# Substitutions in a minibinder against a CoA-binding domain-containing protein

An arginine projects from a helix of the target, a CoA-binding domain-containing protein, placing a positive charge beside a patch of alanines and valines. A 72-residue minibinder meets this helix and nearby loops, mainly through two helices of its own.

Target sequence: MRSAQQLLADANVIAVVGASREPYKPSHTVPLQMLRHGWRIIPVNPFVDEIFGVPTVPTLADLTEPVDLVTIFRPSRDAVEIVRQAAAIKAPAVWLQSGIASTEAKRIAEEAGMDYVQDRCMAVERAVAQLTKLP

Starting binder: GVDFKGWTRDELREFAEVLKKMEARLNEIMGQVRADRGKFSEDDLDFIFSDYEAFLAERAAHRARVAEVAAQ

A model of the two together, with the target as the first chain:
Amino acid sequence: MRSAQQLLADANVIAVVGASREPYKPSHTVPLQMLRHGWRIIPVNPFVDEIFGVPTVPTLADLTEPVDLVTIFRPSRDAVEIVRQAAAIKAPAVWLQSGIASTEAKRIAEEAGMDYVQDRCMAVERAVAQLTKLP
Amino acid sequence: GVDFKGWTRDELREFAEVLKKMEARLNEIMGQVRADRGKFSEDDLDFIFSDYEAFLAERAAHRARVAEVAAQ
Repeated sequence: MRSAQQLLADANVIAVVGASREPYKPSHTVPLQMLRHGWRIIPVNPFVDEIFGVPTVPTLADLTEPVDLVTIFRPSRDAVEIVRQAAAIKAPAVWLQSGIASTEAKRIAEEAGMDYVQDRCMAVERAVAQLTKLP
Repeated sequence: GVDFKGWTRDELREFAEVLKKMEARLNEIMGQVRADRGKFSEDDLDFIFSDYEAFLAERAAHRARVAEVAAQ
């Protein structure tokens, strides 16, 4: 099981389930911070076509490339299903953002062999580790 | 924060361990900020402080829910 900071150090491509165009929501500001530091961000949102100047995909099943990490900004009650979808696409890790936690989602992720983080802010862990993907 | 509505006594007790680990992690982060604030950009600090405030609200909500369940 990789630590949160090791996951970010290893990851280059992050799918963001529940990404939002609303500029002051964490589901916008956190992925944007990662994008600004050189991670590739694929927003997953069935209701809008573009976020951060990047085309969205409607669901995880619609991804056309492998991802290194699936991060989740949906309420805890949605986490179990999204973790199942991440397992179905063979994502190596899932990350439930601050305020999102589920004992059942954790069990499913671990049984599928995925690294699992919950109730943590990705932008905070990047900052603490001073990680960047920029040259 | 995590919404604890409908959580059982056992679920709330189990989550107390999650909160203890997160509190320890956030206290460590605050220690690093105090030791070398200049290492962090203003954006970094905004994310760190917002996350800490969100944690305090989550811990308060957990404590309140534990108290509600104990009174039943």

All structures and outcomes here are computed predictions, not measurements. Every substitution is made in the binder, and each design is compared with the reference, the best design so far, initially the starting binder.

## Design 1: D44N

D44N is evaluated for predicted binding, and the call is strongly unfavorable. Binder Asp44, on helix 2, forms a salt bridge with target Arg126. Asparagine hydrogen-bonds to target Arg126 and Gln130 but carries no charge, which probably explains the loss.

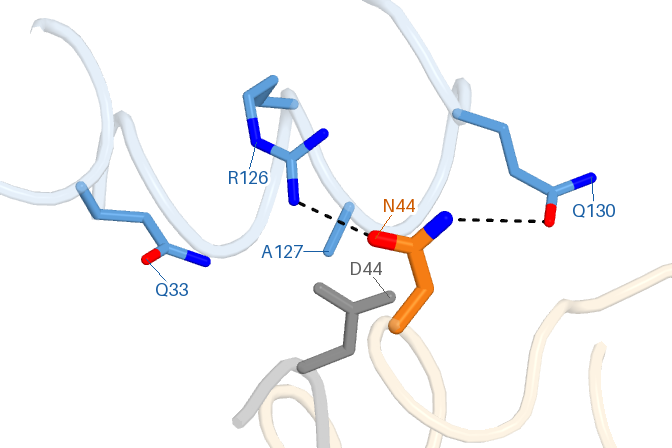
D44N near target Arg126, Ala127 and Gln130, with the old side chain gray, the new one orange and target residues blue. The close-ups each come from a single predicted structure, whose polar contacts are dashed; the discussion ignores those that don't recur across predictions.

## Design 2: F47Q

For F47Q, the direction of predicted binding is sharply downward. Binder Phe47, on helix 2, rests against target Thr29, Val30, Gln33 and Ala123. Glutamine leaves the first three and lies against target Cys121, Ala123 and Val124, suggesting that the ring is needed to span two target helices.

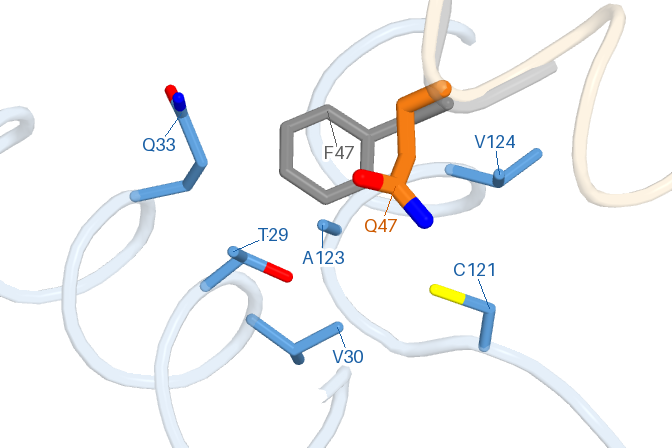
F47Q among target Thr29, Val30, Gln33, Cys121, Ala123 and Val124.

## Design 3: F40N

The F40N variant is predicted to bind far less avidly than the reference. Binder Phe40, in the loop between the helices, covers target Ala127. The variant cannot be placed reliably, so lost hydrophobic cover is only a plausible explanation.

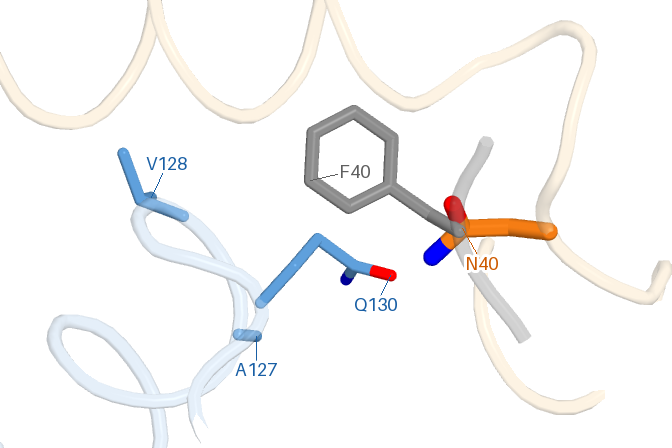
F40N overlaid on the reference pose, near target Ala127, Val128 and Gln130.

## Design 4: V2Y/F47Y/I48M

Relative to the reference, V2Y/F47Y/I48M weakens the modelled interaction. Near the binder's N-terminus, Tyr2 trades a backbone hydrogen bond with target Gly99 for bonds to target Ile100 and Asp119. Binder Tyr47 keeps the ring's contacts and adds a hydrogen bond to the target's Thr29 backbone, while Met48 still touches target Val124. The new polar bonds may not repay the cost of shedding water, but no single substitution can be blamed.

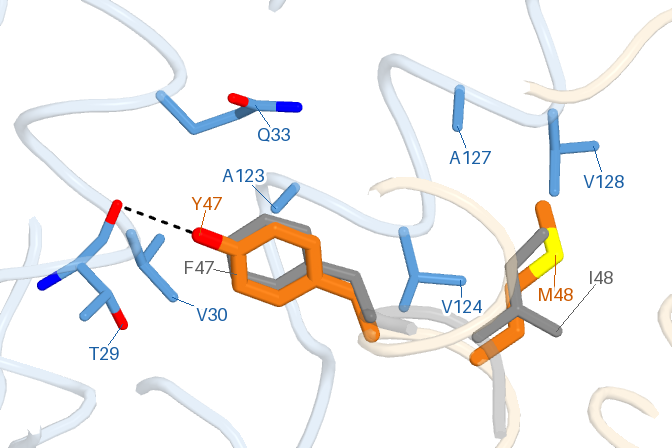
F47Y and I48M with target Thr29, Val30, Gln33, Ala123 and Val124.

## Design 5: F40I

The computed call on F40I is strongly unfavorable. Isoleucine touches target Gln130 instead of Ala127, and binder Phe47 loses target Thr29 and Val30. Hydrophobicity alone seems insufficient here; the ring's shape may help seat the neighboring helix.

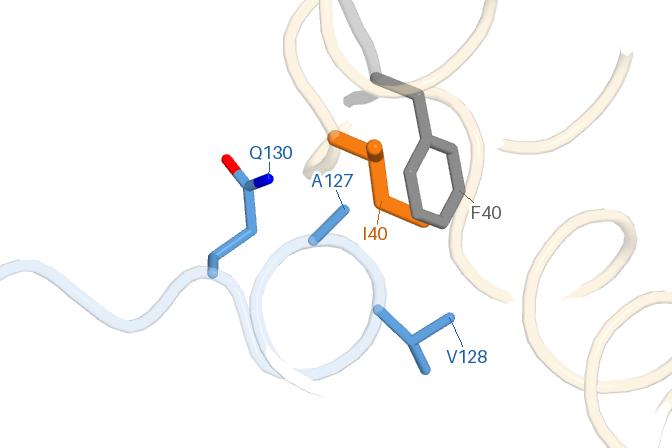
F40I beside target Ala127, Val128 and Gln130.

## Design 6: D44Q

D44Q sends predicted binding steeply downward. No dependable pose emerges, so the new contacts are unknown. Like asparagine, glutamine removes the charge facing target Arg126, supporting the inference that the salt bridge matters.

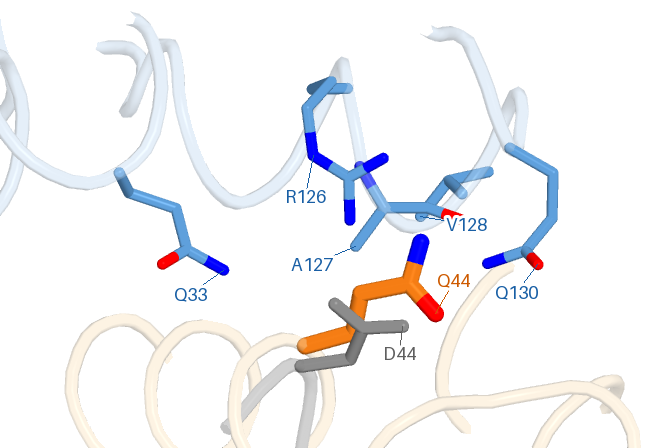
D44Q superimposed on the reference pose, near target Arg126, Ala127 and Gln130.

## Design 7: V18N/M22R/I29V

The V18N/M22R/I29V variant is expected to bind more avidly than the starting binder and becomes the reference. All three positions lie on helix 1. Binder Val18 only grazes target Gln118, whereas Asn18 hydrogen-bonds to it and to target Asp119. Binder Arg22 replaces methionine's contact with target Arg120 by a salt bridge to Asp119 and contact with Ser98. Binder Val29 touches target Val124 as well as Val128. The charge pairing is chemically attractive, but this design cannot apportion credit.

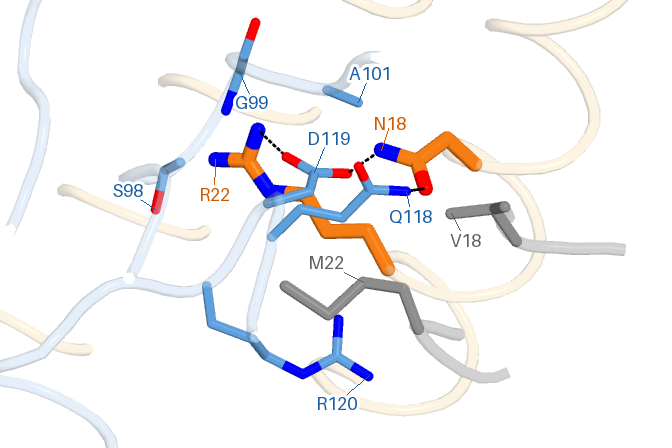
M22R and V18N around target Ser98, Gln118, Asp119 and Arg120.

## Design 8: F15Y/F40W/E58K

F15Y/F40W/E58K makes the predicted interaction weaker. Binder Tyr15, on helix 1, settles against target Ala101, Trp40 covers target Val128 as well as Ala127, and Lys58 removes a negative charge near target Asp119. However, binder Val29 loses target Val124, and Asp44 loses its hydrogen bond to target Gln130. The larger rings may disturb the fit, though the effects are not separated.

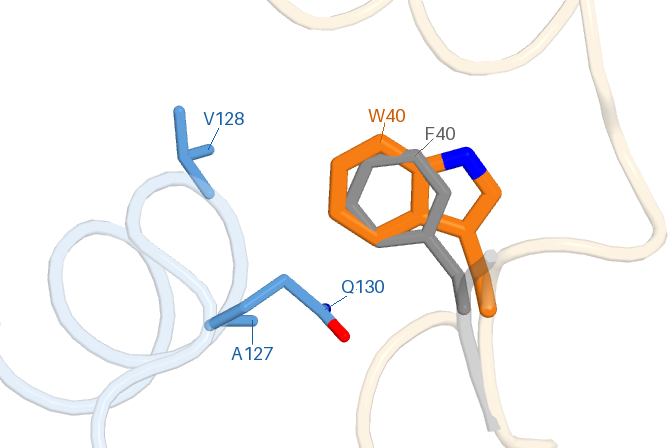
F40W near target Ala127, Val128 and Gln130.

## Design 9: E58D

E58D receives a favorable call for predicted binding and joins the reference. Binder Glu58, on helix 2, sits near the like-charged target Asp119. The shorter aspartate only brushes target Gly99, probably easing repulsion while preserving the binder's charge.

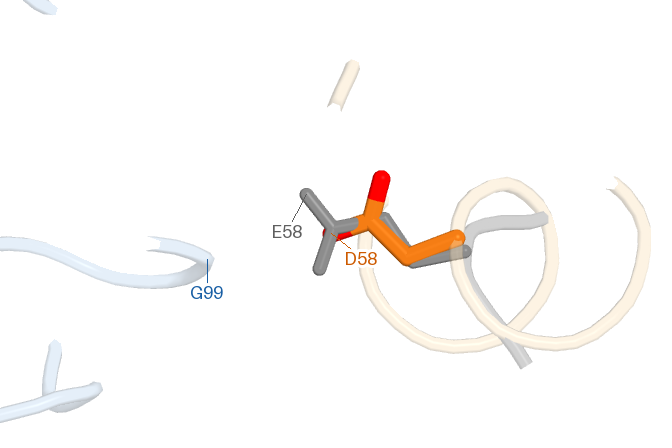
E58D beside target Gly99.

## Design 10: K39H/F47T/D58K

With K39H/F47T/D58K, computed binding moves downward. In the binder's loop, His39 loses lysine's hydrogen bond to the target's Val128 backbone. Binder Thr47 reaches target Ala123 and Val124 but abandons Thr29, Val30 and Gln33, while position 58 still just skims target Gly99. The missing ring is a likely contributor, given F47Q.

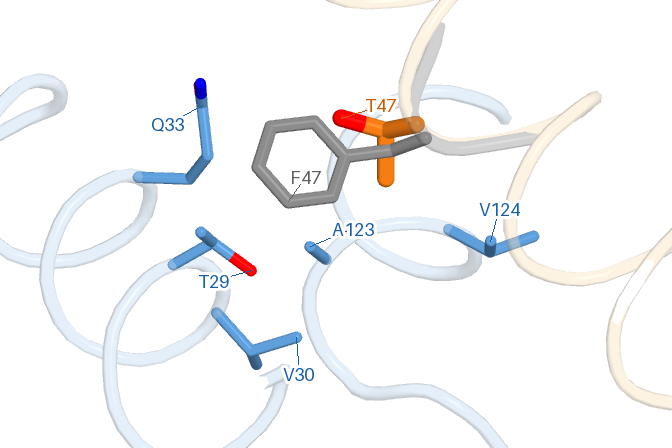
F47T among target Thr29, Val30, Gln33, Ala123 and Val124.

## Design 11: V29I/F47V/A60P

The V29I/F47V/A60P variant is predicted to bind much less avidly than the reference. Binder Ile29 loses target Val124, and Val47, although hydrophobic, falls short of target Thr29, Val30 and Gln33. Binder position 60 makes no lasting target contact either way, but proline could distort helix 2. Packing and folding may both suffer.

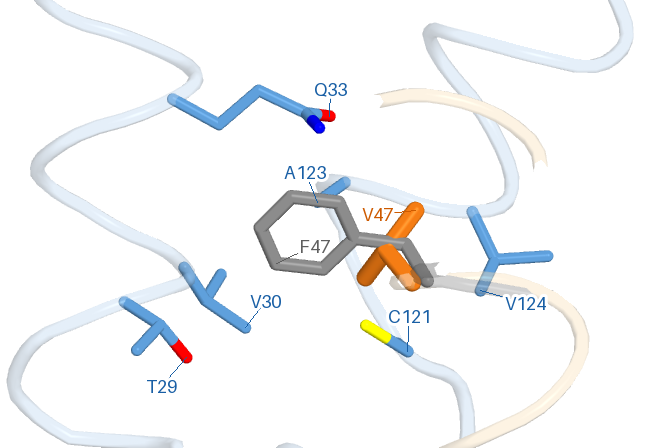
F47V with target Thr29, Val30, Gln33, Ala123 and Val124.

## Design 12: V29I

V29I alone makes the modelled interaction neither stronger nor weaker, and valine stays. Isoleucine keeps target Val128 and gives up Val124, apparently a dispensable contact. This position therefore probably explains little of designs 7 and 11.

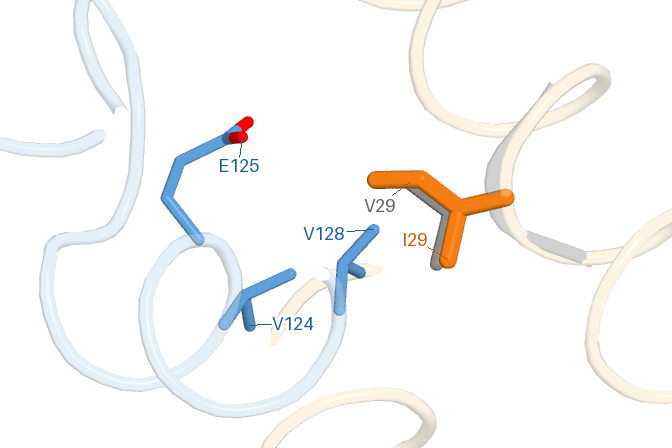
V29I near target Val124, Glu125 and Val128.

## Design 13: K39R

The call on predicted binding for K39R is neutral, so lysine remains. Both long, basic side chains donate a hydrogen bond to the target's Val128 backbone, which may make them interchangeable. Contact with target Gln130 shifts from packing to a backbone hydrogen bond.

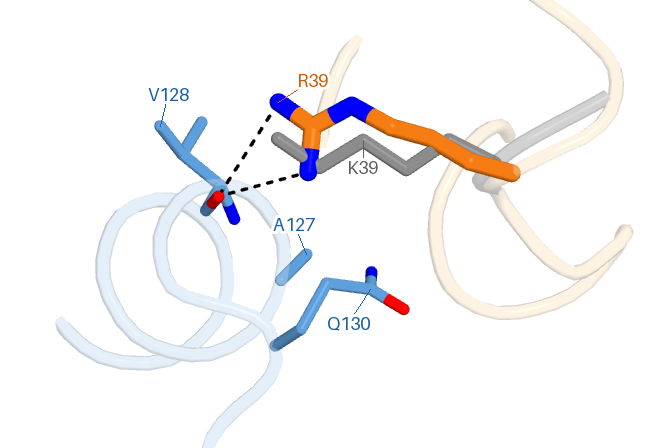
K39R beside target Ala127, Val128 and Gln130.

## Design 14: D51S

D51S moves predicted binding in no clear direction and is not kept. Binder Asp51, on helix 2, hydrogen-bonds to target Ser98 and lies against Cys121 and Val124. Serine loses the bond and most of the packing, so those contacts appear to add little net benefit.

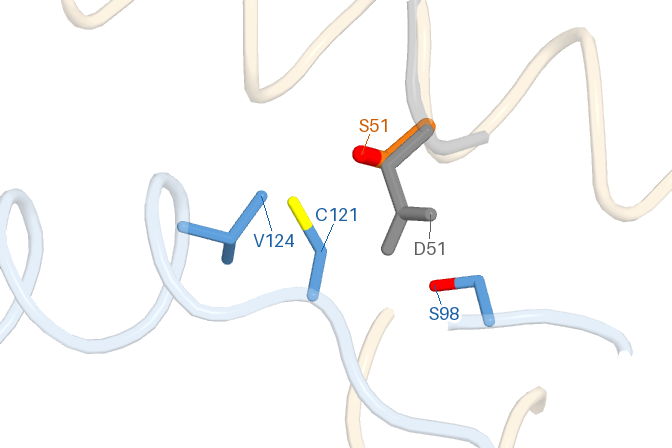
D51S with target Ser98, Cys121 and Val124.

## Design 15: N18M/R25Q/D58Q

The N18M/R25Q/D58Q variant is expected to bind far less avidly than the reference. Binder Met18 retains contact with target Ala101, and Gln58 remains marginal to target Gly99. On helix 1, Gln25 gives up arginine's salt bridge to target Glu125, but also its like-charge approach to target Arg120. These contacts do not clearly explain so large a drop.

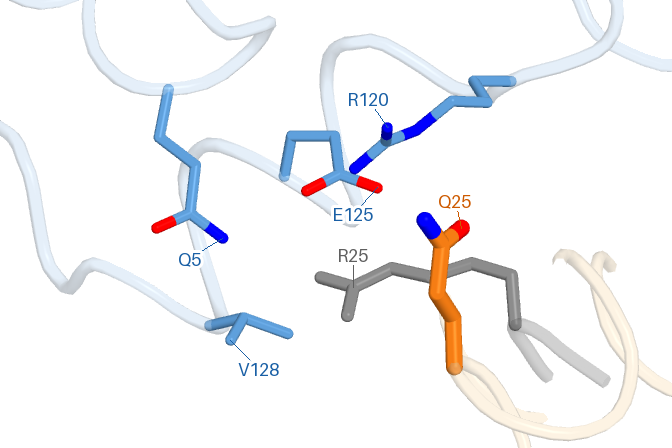
R25Q near target Gln5, Arg120, Glu125 and Val128.

## Design 16: N18V

N18V strengthens the predicted interaction and is carried into the reference, restoring the starting residue. In the preceding reference, binder Asn18 touches target Ala101 without the hydrogen bonds of design 7. Valine contacts target Ala101 and Asp119, and binder Phe15 also closes onto Ala101. A small nonpolar group plausibly suits this spot better than an unpaired amide.

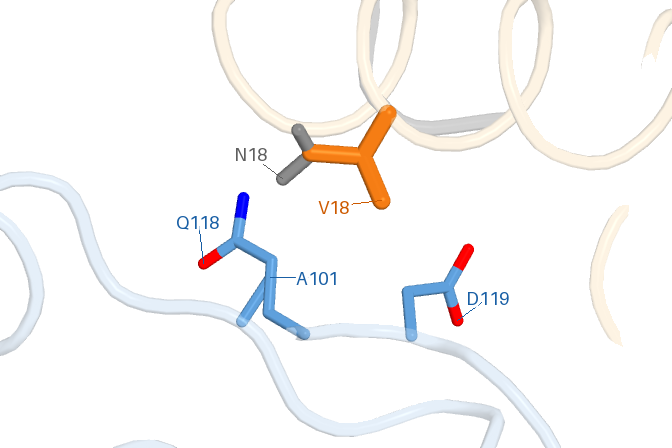
N18V beside target Ala101, Gln118 and Asp119.

## Design 17: R25S

R25S is evaluated as neutral for predicted binding, and arginine stays. Serine scarcely reaches target Arg120 or Glu125, so lost attraction and relieved repulsion may cancel. Losing this salt bridge is thus unlikely to explain design 15 by itself.

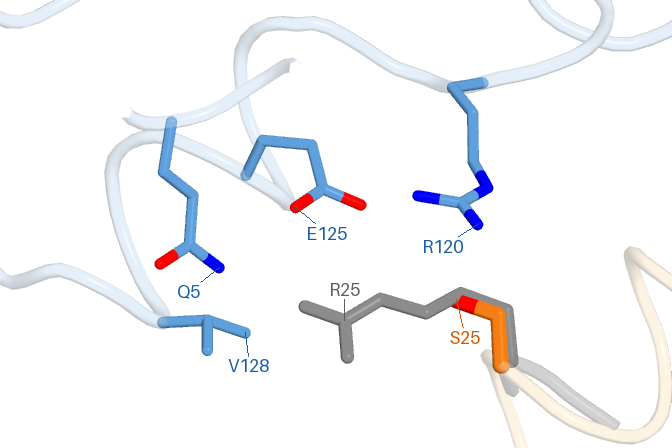
R25S with target Gln5, Arg120, Glu125 and Val128.

## The resulting binder

The best overall is design 16, which carries M22R/I29V/E58D and is predicted, with a confident interface, to bind far better than the start.

Final binder: GVDFKGWTRDELREFAEVLKKREARLNEVMGQVRADRGKFSEDDLDFIFSDYEAFLADRAAHRARVAEVAAQ

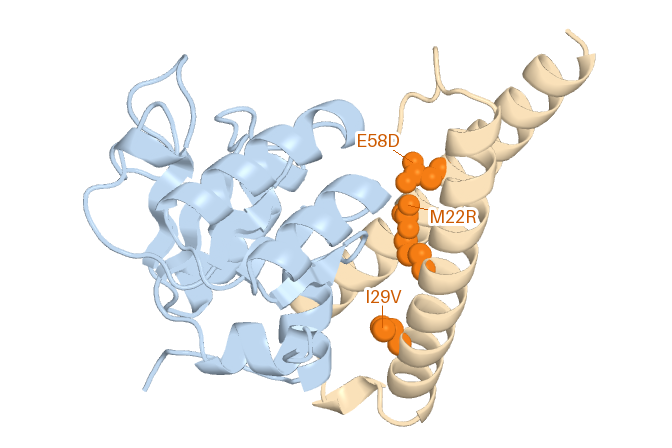
The final complex, with the target pale blue, the binder pale orange and side chains differing from the start as orange spheres.

## What this target wants from a binder

The predictions favor three binder anchors: negatively charged Asp44 against target Arg126, Phe40 over target Ala127, and Phe47 spanning from target Thr29, Val30 and Gln33 to Ala123. Neutral amides at any of these, or isoleucine at position 40, carry large predicted penalties. Larger rings and helix 2 proline appear only in unfavorable combinations and warrant caution.

Around target Asp119, the models prefer compact, nonpolar Val18 on the binder and aspartate over the longer glutamate at position 58. Binder Arg22 supplies the opposite charge and is, by elimination, the likely source of design 7's gain, although it is never tested alone.

Other binder positions are more forgiving: valine or isoleucine at 29, lysine or arginine at 39, and serine at either 25 or 51 give similar predicted binding.